Biochemist: Which surface of the target, pyrimidine/purine nucleoside phosphorylase, does this nanobody cover?

The target sequence: MSEFSGVTVVREANIYFNGAVASHTVLFPDGSKKTLGIMQPGEYTFSTGAAELMEILSGELDLQLAGETGWRRIGGGQSFEVPANSSFTMKVQTVSDYCCSFLS

The starting nanobody: EVQLVESGGGLVQPGGSLTLSCAASGSISDFNIMAWYRQAPGKKRELVAEIYRRGYTRYMDSVKGRFTISRDNAKNSVYLQMNSLRAEDTAVYYCAAVGGPNLGLAPSHWGQGTLVTVSS

Predicted complex (target, then binder):
Amino acid sequence: MSEFSGVTVVREANIYFNGAVASHTVLFPDGSKKTLGIMQPGEYTFSTGAAELMEILSGELDLQLAGETGWRRIGGGQSFEVPANSSFTMKVQTVSDYCCSFLS
Amino acid sequence: EVQLVESGGGLVQPGGSLTLSCAASGSISDFNIMAWYRQAPGKKRELVAEIYRRGYTRYMDSVKGRFTISRDNAKNSVYLQMNSLRAEDTAVYYCAAVGGPNLGLAPSHWGQGTLVTVSS
Repeated sequence: MSEFSGVTVVREANIYFNGAVASHTVLFPDGSKKTLGIMQPGEYTFSTGAAELMEILSGELDLQLAGETGWRRIGGGQSFEVPANSSFTMKVQTVSDYCCSFLS
Repeated sequence: EVQLVESGGGLVQPGGSLTLSCAASGSISDFNIMAWYRQAPGKKRELVAEIYRRGYTRYMDSVKGRFTISRDNAKNSVYLQMNSLRAEDTAVYYCAAVGGPNLGLAPSHWGQGTLVTVSS
């Protein structure tokens, strides 16, 4: 999807790591939500409550999920899933934008 | 580590009002969202109201117009004004902080809860 139509965008941003990662919440008519965000180069560890789908819209990063010892390269147009009640680390190589959504 | 402590719960008659308070042991200005959740016996914990750092608020449909969430970042406190209370509002109410390192906006910190009972 290159666009969302008929949605509500929360104007106040979500800020992480002093603004190195920031997003806006997008609310859909069916009651679901997603976030659209931008990440500056850097290393960030995030946690999950519910399982999440991370879509990388552009950029390059290395990903490590909790319990893994290696890193996977993720680029624009690729996605990855993170289990509920878990964590993941991203080594962001270039400015990257993403969409985060819940899997269930 | 920030700790959250709720107060203000109690027994109230239908149609009555209560103000819940949540005091944080540290700064709440770094959390993107502060929220109130509730859990009635036998039910899943559900979001009641949330407030973003600079004042945007959202409410579950059944409490819109009756409940008002507010936050005072200088006092590290969050409030829930509950008016026109109904029996279905009976629950343990939890203060939560959201926007630690969590892209899905799930709460990262929880209080111990305060019981609200609405009964005649």

Structural biologist: A patch made mostly of beta strands, with a few loop residues. The structures and binding effects, however plausible, are all computed rather than measured. Numbering is sequential along each chain, with no antibody scheme.

Biochemist: The first step is N32S, in the binder's CDR1. N32 rests against target N14 and I15 and hydrogen-bonds to the I15 backbone. Does serine make it bind better?

Structural biologist: No, it is predicted to bind worse, so the start remains the current lead. The variant has no reliable pose, though serine may be too short to reach that backbone.

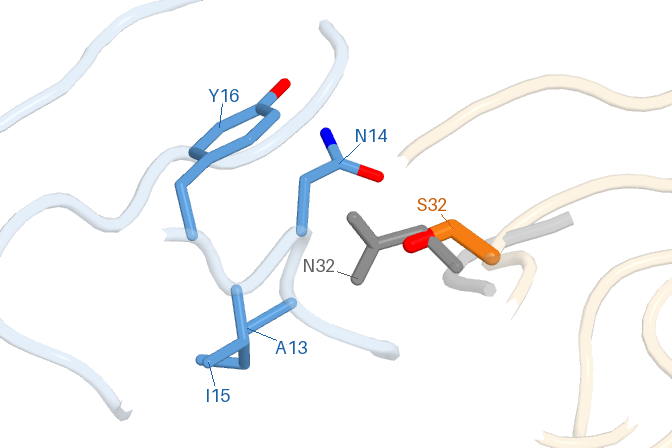
N32S, with the old side chain gray, the new one orange, and target N14, I15 and Y16 blue. In every panel, a dashed line is a polar contact in that particular model; only those that persist from model to model count as bonds in the text.

Biochemist: Binder R53 and N102 hydrogen-bond through their backbones to target E12 and Y16, respectively. Where does R53F/N102Y stand against the current lead?

Structural biologist: Behind it in predicted binding. The model cannot place this variant with confidence. Either aromatic ring might be hard to accommodate, but their effects can't be separated.

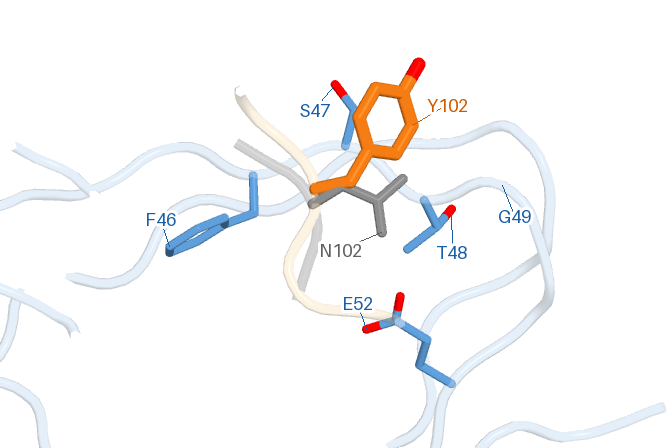
N102Y beside target F46, S47, T48 and E52.

Biochemist: I only have budget for improvements. G104, in CDR3, makes a backbone hydrogen bond to target E52. Does G104S qualify?

Structural biologist: It qualifies; predicted binding goes up, and this becomes the current lead. Serine keeps that bond, adds one from its hydroxyl to E52, and nestles against target E52 and F102. Binder L103 gains contacts, while N32 loses some. A small donor beside a carboxylate probably explains the benefit.

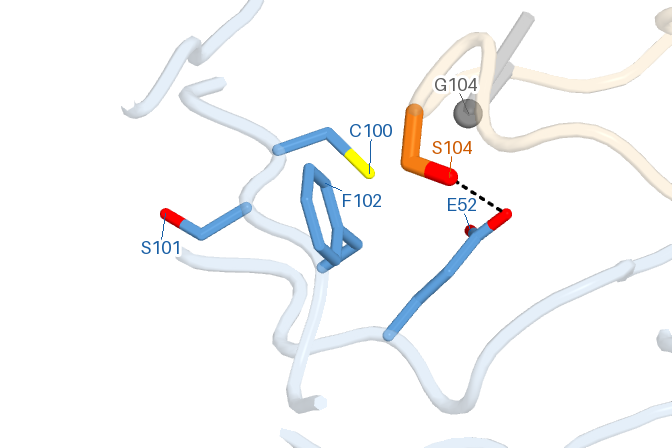
G104S with target E52, C100, S101 and F102.

Biochemist: Binder N32 now hydrogen-bonds to target Y16, while P101 lies against target Y16, F17 and F46 and bonds to S47. Does N32R/P101N gain or lose affinity?

Structural biologist: It gains predicted affinity, and both substitutions carry forward. R32 bonds to the target's I15 backbone and leans on Y16. N101 retains the F46 contact and the backbone pairing with S47. Arginine's reach may help, but neither change can take sole credit.

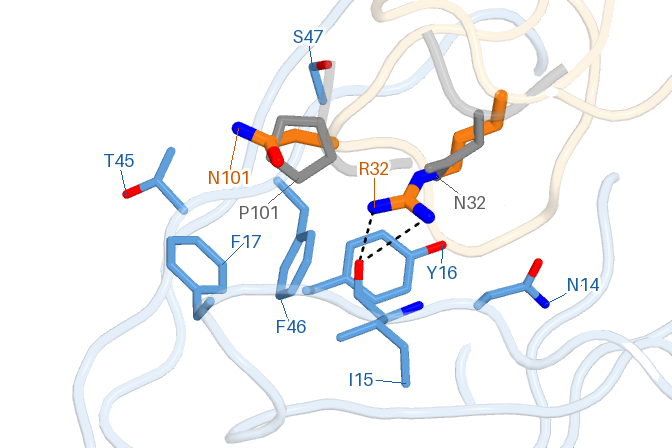
N32R/P101N with target I15, Y16, F46 and S47.

Biochemist: Binder R58 rests on target L27, and P107 grazes target G49 and A50. Does R58F/P107H reduce the binder's hold?

Structural biologist: Yes, the predicted hold is greatly reduced. There is no trustworthy pose to explain why; losing either arginine's polar tip or proline's rigidity could matter.

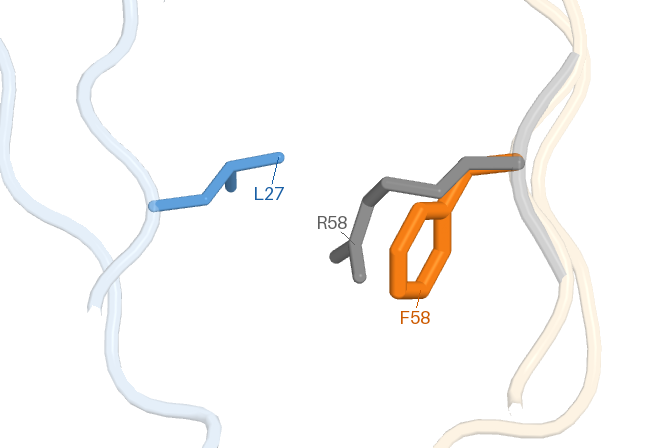
R58F near target L27, with the variant laid onto the earlier design's pose.

Biochemist: Binder N102 still bonds to target Y16 through its backbone. Does N102H improve binding?

Structural biologist: No, modelled binding is far worse. Histidine keeps that bond, adds one to the target's S47 backbone, and touches S47 and T48. However, binder L105 loses its backbone bond to target K33. Perhaps fitting the ring displaces the loop, although the contacts don't clearly explain so large a drop.

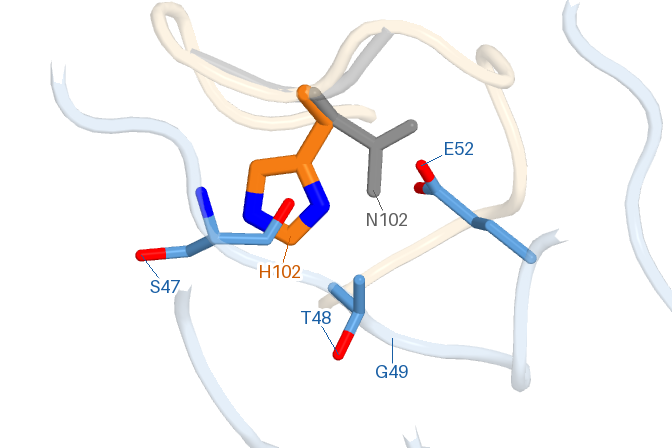
N102H beside target S47, T48, G49 and E52.

Biochemist: Binder Y52 covers target V10 and E12, and A106 meets target F102. Where does Y52L/A106V stand?

Structural biologist: Behind the current lead, by prediction. V106 adds contact with target A50, but L52 no longer reaches V10. Binder Y56 also leaves V10, and the salt bridge from binder E50 to target K33 disappears. Looser CDR2 packing may outweigh anything valine adds.

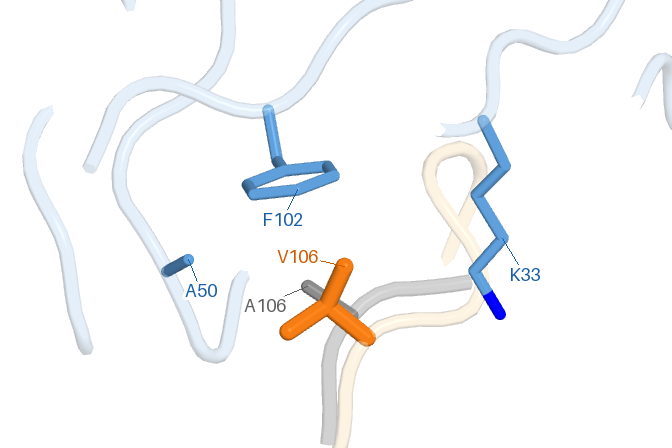
A106V with target K33, A50 and F102.

Biochemist: Binder P107 only brushes target G49 and A50. Does P107D earn a place in my budget?

Structural biologist: It doesn't; predicted binding falls sharply, and the pose is uncertain. With so little direct contact to lose, I suspect the added negative charge or aspartate's effect on loop shape.

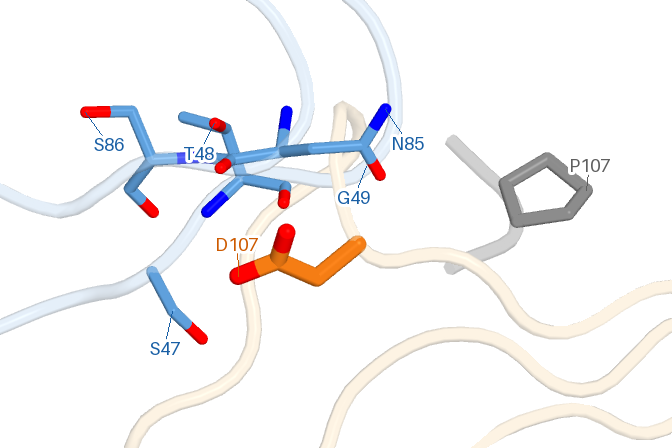
P107D near target S47, T48 and G49, with the variant laid onto the earlier design's pose.

Biochemist: Binder T57 has no consistent target contact, and N102 has its backbone bond to target Y16. Does T57I/N102S gain or lose affinity?

Structural biologist: It gains in the prediction and becomes the current lead. I57 makes no steady contact either, S102 keeps the bond, and binder N101 slips off target F46. Those contacts don't explain the gain. A smaller residue at 102 may suit the loop, but I57 could contribute indirectly.

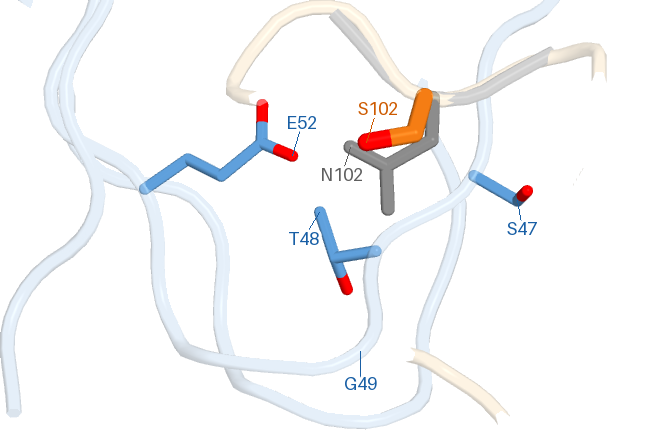
N102S beside target S47, T48, G49 and E52.

Biochemist: Binder L105 sits against target T25 and T35, with a backbone bond to K33. Does L105G weaken the hold?

Structural biologist: Yes, the computed hold is much weaker. The backbone bond survives, but the packing against both threonines goes, and binder R32 shifts its hydrogen bonds. Glycine probably leaves a gap and makes the loop floppier.

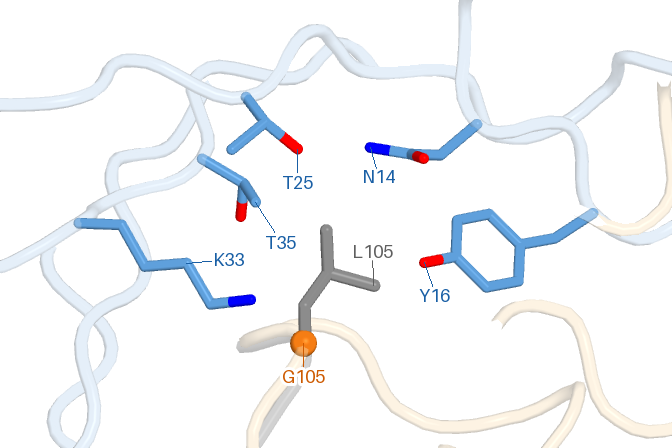
L105G with target T25, K33 and T35.

Biochemist: Binder L103 is surrounded by target Y16, F46, M54, F88, Y98 and C100, and its backbone bonds to T35. L105 covers those threonines. Does L103P/L105V bind better?

Structural biologist: No, it is expected to bind far worse, and no dependable pose emerges. Proline lacks a backbone NH and leucine's reach into a hydrophobic pocket, while valine shortens the other leucine. Either could be costly.

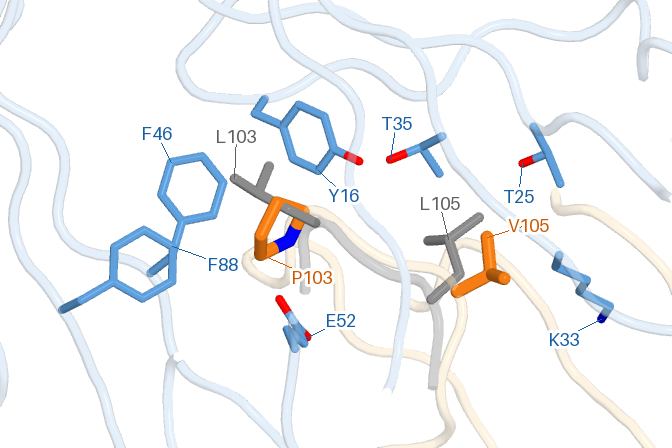
L103P/L105V with target Y16, T25, T35, F46 and F88.

Biochemist: Binder R32 engages the target's I15 backbone and Y16, while Y56 lies on target V10 and L27. Where does R32H/Y56F place?

Structural biologist: Far behind the current lead in predicted binding. H32 turns to target N14, and F56 keeps V10 but trades L27 for E12. Binder E50 loses its salt bridge, and R54 its backbone bond to E12. That suggests a shifted interface, though this pair alone can't show which substitution is responsible.

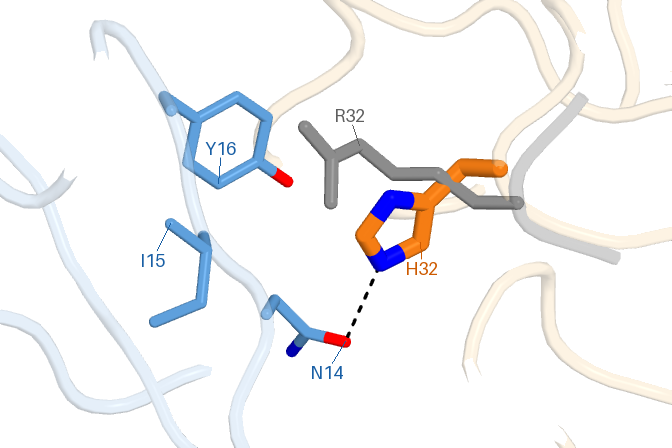
R32H beside target N14, I15 and Y16.

Biochemist: Back to binder P107, at the fringe of target G49 and A50. Does P107M qualify as an improvement?

Structural biologist: It doesn't; predicted binding is about flat, so proline stays. Methionine just skims G49, and binder E50 loses its salt bridge. Proline's ring therefore seems dispensable, which suggests the earlier aspartate brings a problem of its own, perhaps charge.

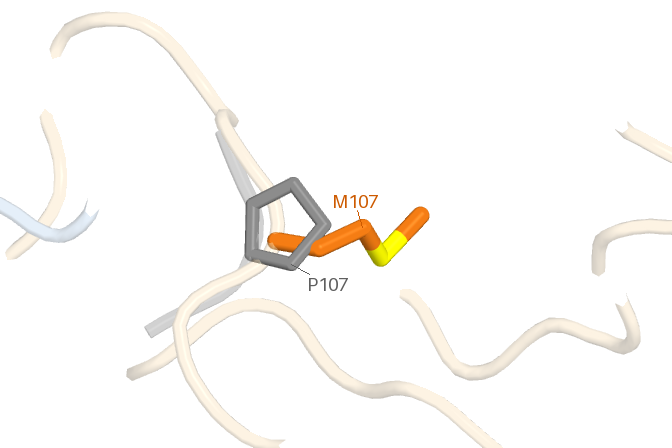
P107M, with no target residue close enough to be drawn.

Biochemist: Binder R32 bonds to target I15 and leans on Y16, which also bonds to the binder's S102 backbone. Does R32L/S102N gain or lose affinity?

Structural biologist: It loses modelled affinity. Both positions keep their Y16 contacts, but leucine's side chain cannot hydrogen-bond to I15. Binder L103 also loses target F88, while N101 regains F46. The missing bond, the return to asparagine, or both may account for it.

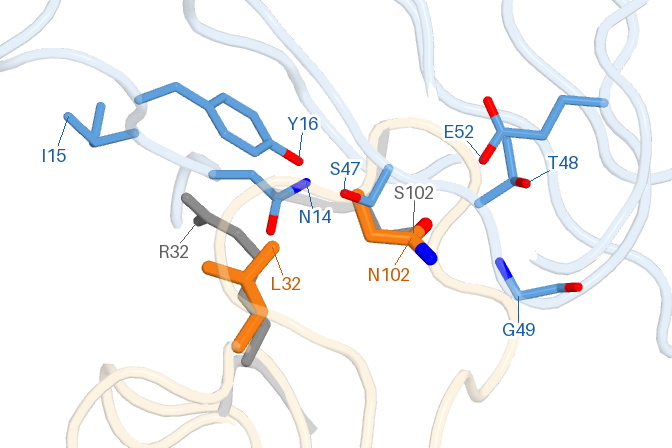
R32L/S102N with target I15, Y16, S47 and T48.

Biochemist: What about L103F, where the binder's leucine occupies that pocket of target aromatics, M54 and C100? Is the hold reduced?

Structural biologist: Yes, severely, according to the prediction. The variant can't be positioned reliably, so I can only infer that the pocket is too tight for a rigid ring. Being hydrophobic is apparently not enough.

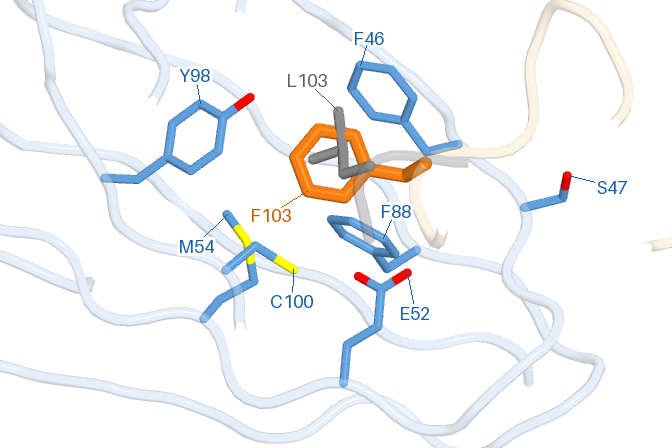
L103F with target F46, M54, F88, Y98 and C100.

Biochemist: Binder Y52 contacts target V10 and E12, and G100 hardly reaches target Y16. Does Y52T/G100W improve binding?

Structural biologist: No, computed binding stays about the same, and neither substitution is kept. T52 gives up V10 but hydrogen-bonds to E12, while W100 still only grazes Y16. Binder N101 regains target F46, as E50 loses its salt bridge and R54 its backbone bond. Gains and losses may simply cancel.

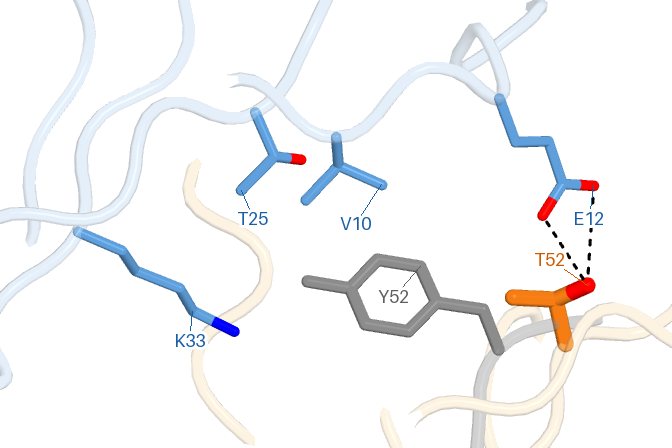
Y52T with target V10, E12, T25 and K33.

Biochemist: Binder R54 lies along target E12, bonds to it through its backbone, and reaches the A13 backbone. S104 bonds to target E52 and touches S101 and F102. Where does R54K/S104D stand?

Structural biologist: Far behind the current lead in the predictions, with no convincing pose. Aspartate would put a negative charge beside target E52 in place of a hydrogen-bond donor. Repulsion is plausible, but lysine may contribute to the loss too.

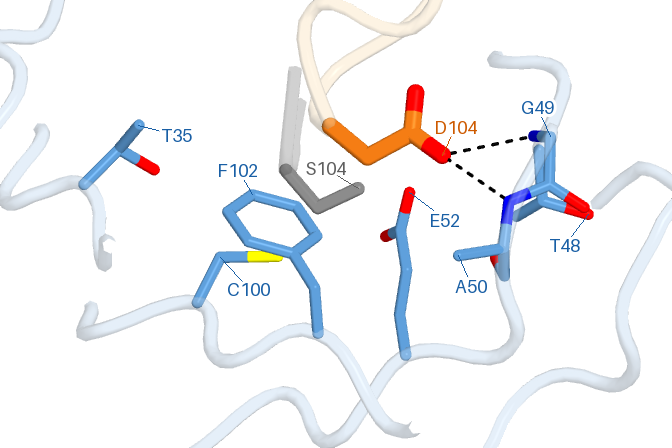
S104D with target T35, E52, C100 and F102.

Biochemist: Take R54V alone, replacing the binder arginine that engages target E12 and A13. Does that make the budget?

Structural biologist: It doesn't; expected binding drops steeply. Valine still touches E12, but both hydrogen bonds vanish, and binder Y52 and Y56 lose packing. A new salt bridge from binder R53 to E12 apparently can't compensate. R54 may help seat the whole of CDR2.

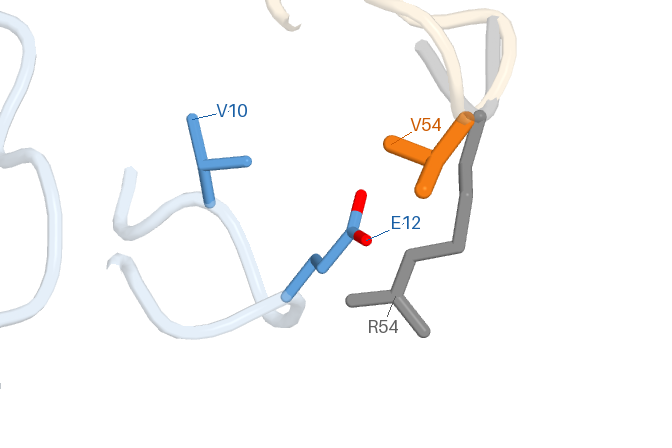
R54V near target V10 and E12, with the old binder laid onto the new pose.

Biochemist: Binder Y56 rests on target V10 and L27. Does Y56F by itself gain or lose affinity?

Structural biologist: It gains predicted affinity and becomes the current lead. Phenylalanine keeps both contacts, and binder R58 adds a hydrogen bond to the target's G31 backbone. This nonpolar patch probably prefers a ring without a hydroxyl. The loss with R32H/Y56F now points to histidine, or to the combination.

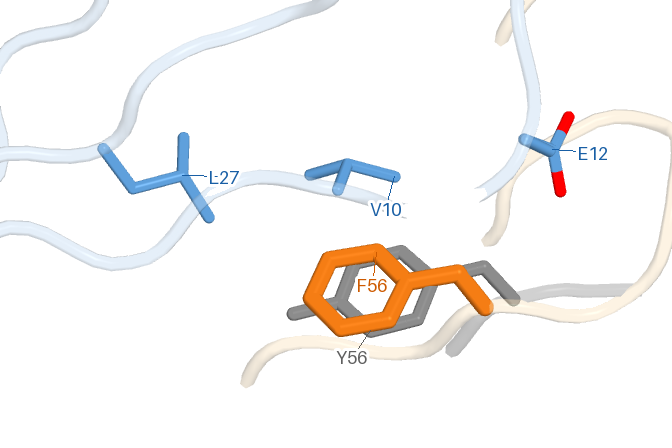
Y56F with target V10, E12 and L27.

Biochemist: Which design ranks best overall?

Structural biologist: That one, carrying N32R/Y56F/T57I/P101N/N102S/G104S. It is predicted to bind far better than the start, with a confidently modelled interface.

Its sequence: EVQLVESGGGLVQPGGSLTLSCAASGSISDFRIMAWYRQAPGKKRELVAEIYRRGFIRYMDSVKGRFTISRDNAKNSVYLQMNSLRAEDTAVYYCAAVGGNSLSLAPSHWGQGTLVTVSS

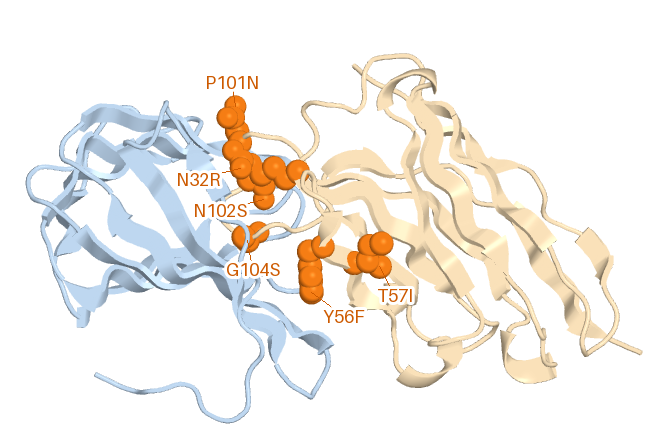
The whole final complex, with the target pale blue, the binder pale orange, and side chains that differ from the start as orange spheres.

Biochemist: So what does this target want from a binder?

Structural biologist: The predictions favor a closely fitting CDR3. That means leucine at 103 in the hydrophobic pocket, a small hydrogen-bond donor at 104 facing target E52, and leucine at 105 over target T25 and T35. Binder positions 101 and 102 bond through their backbones to target S47 and Y16, and 102 seems best kept small.

In the other loops, they favor arginine at 32 reaching the target's I15 backbone, arginine at 54 along target E12, and phenylalanine at 56 on target V10 and L27. Binder Y52, R58 and the E50 salt bridge to target K33 complete that side. The support for R32, I57, N101 and S102 is less direct, because each arrives as half of a pair.

For predicted binding, avoid rings at binder positions 102 and 103, glycine at 105, valine at 54, and aspartate at 107 and probably at 104.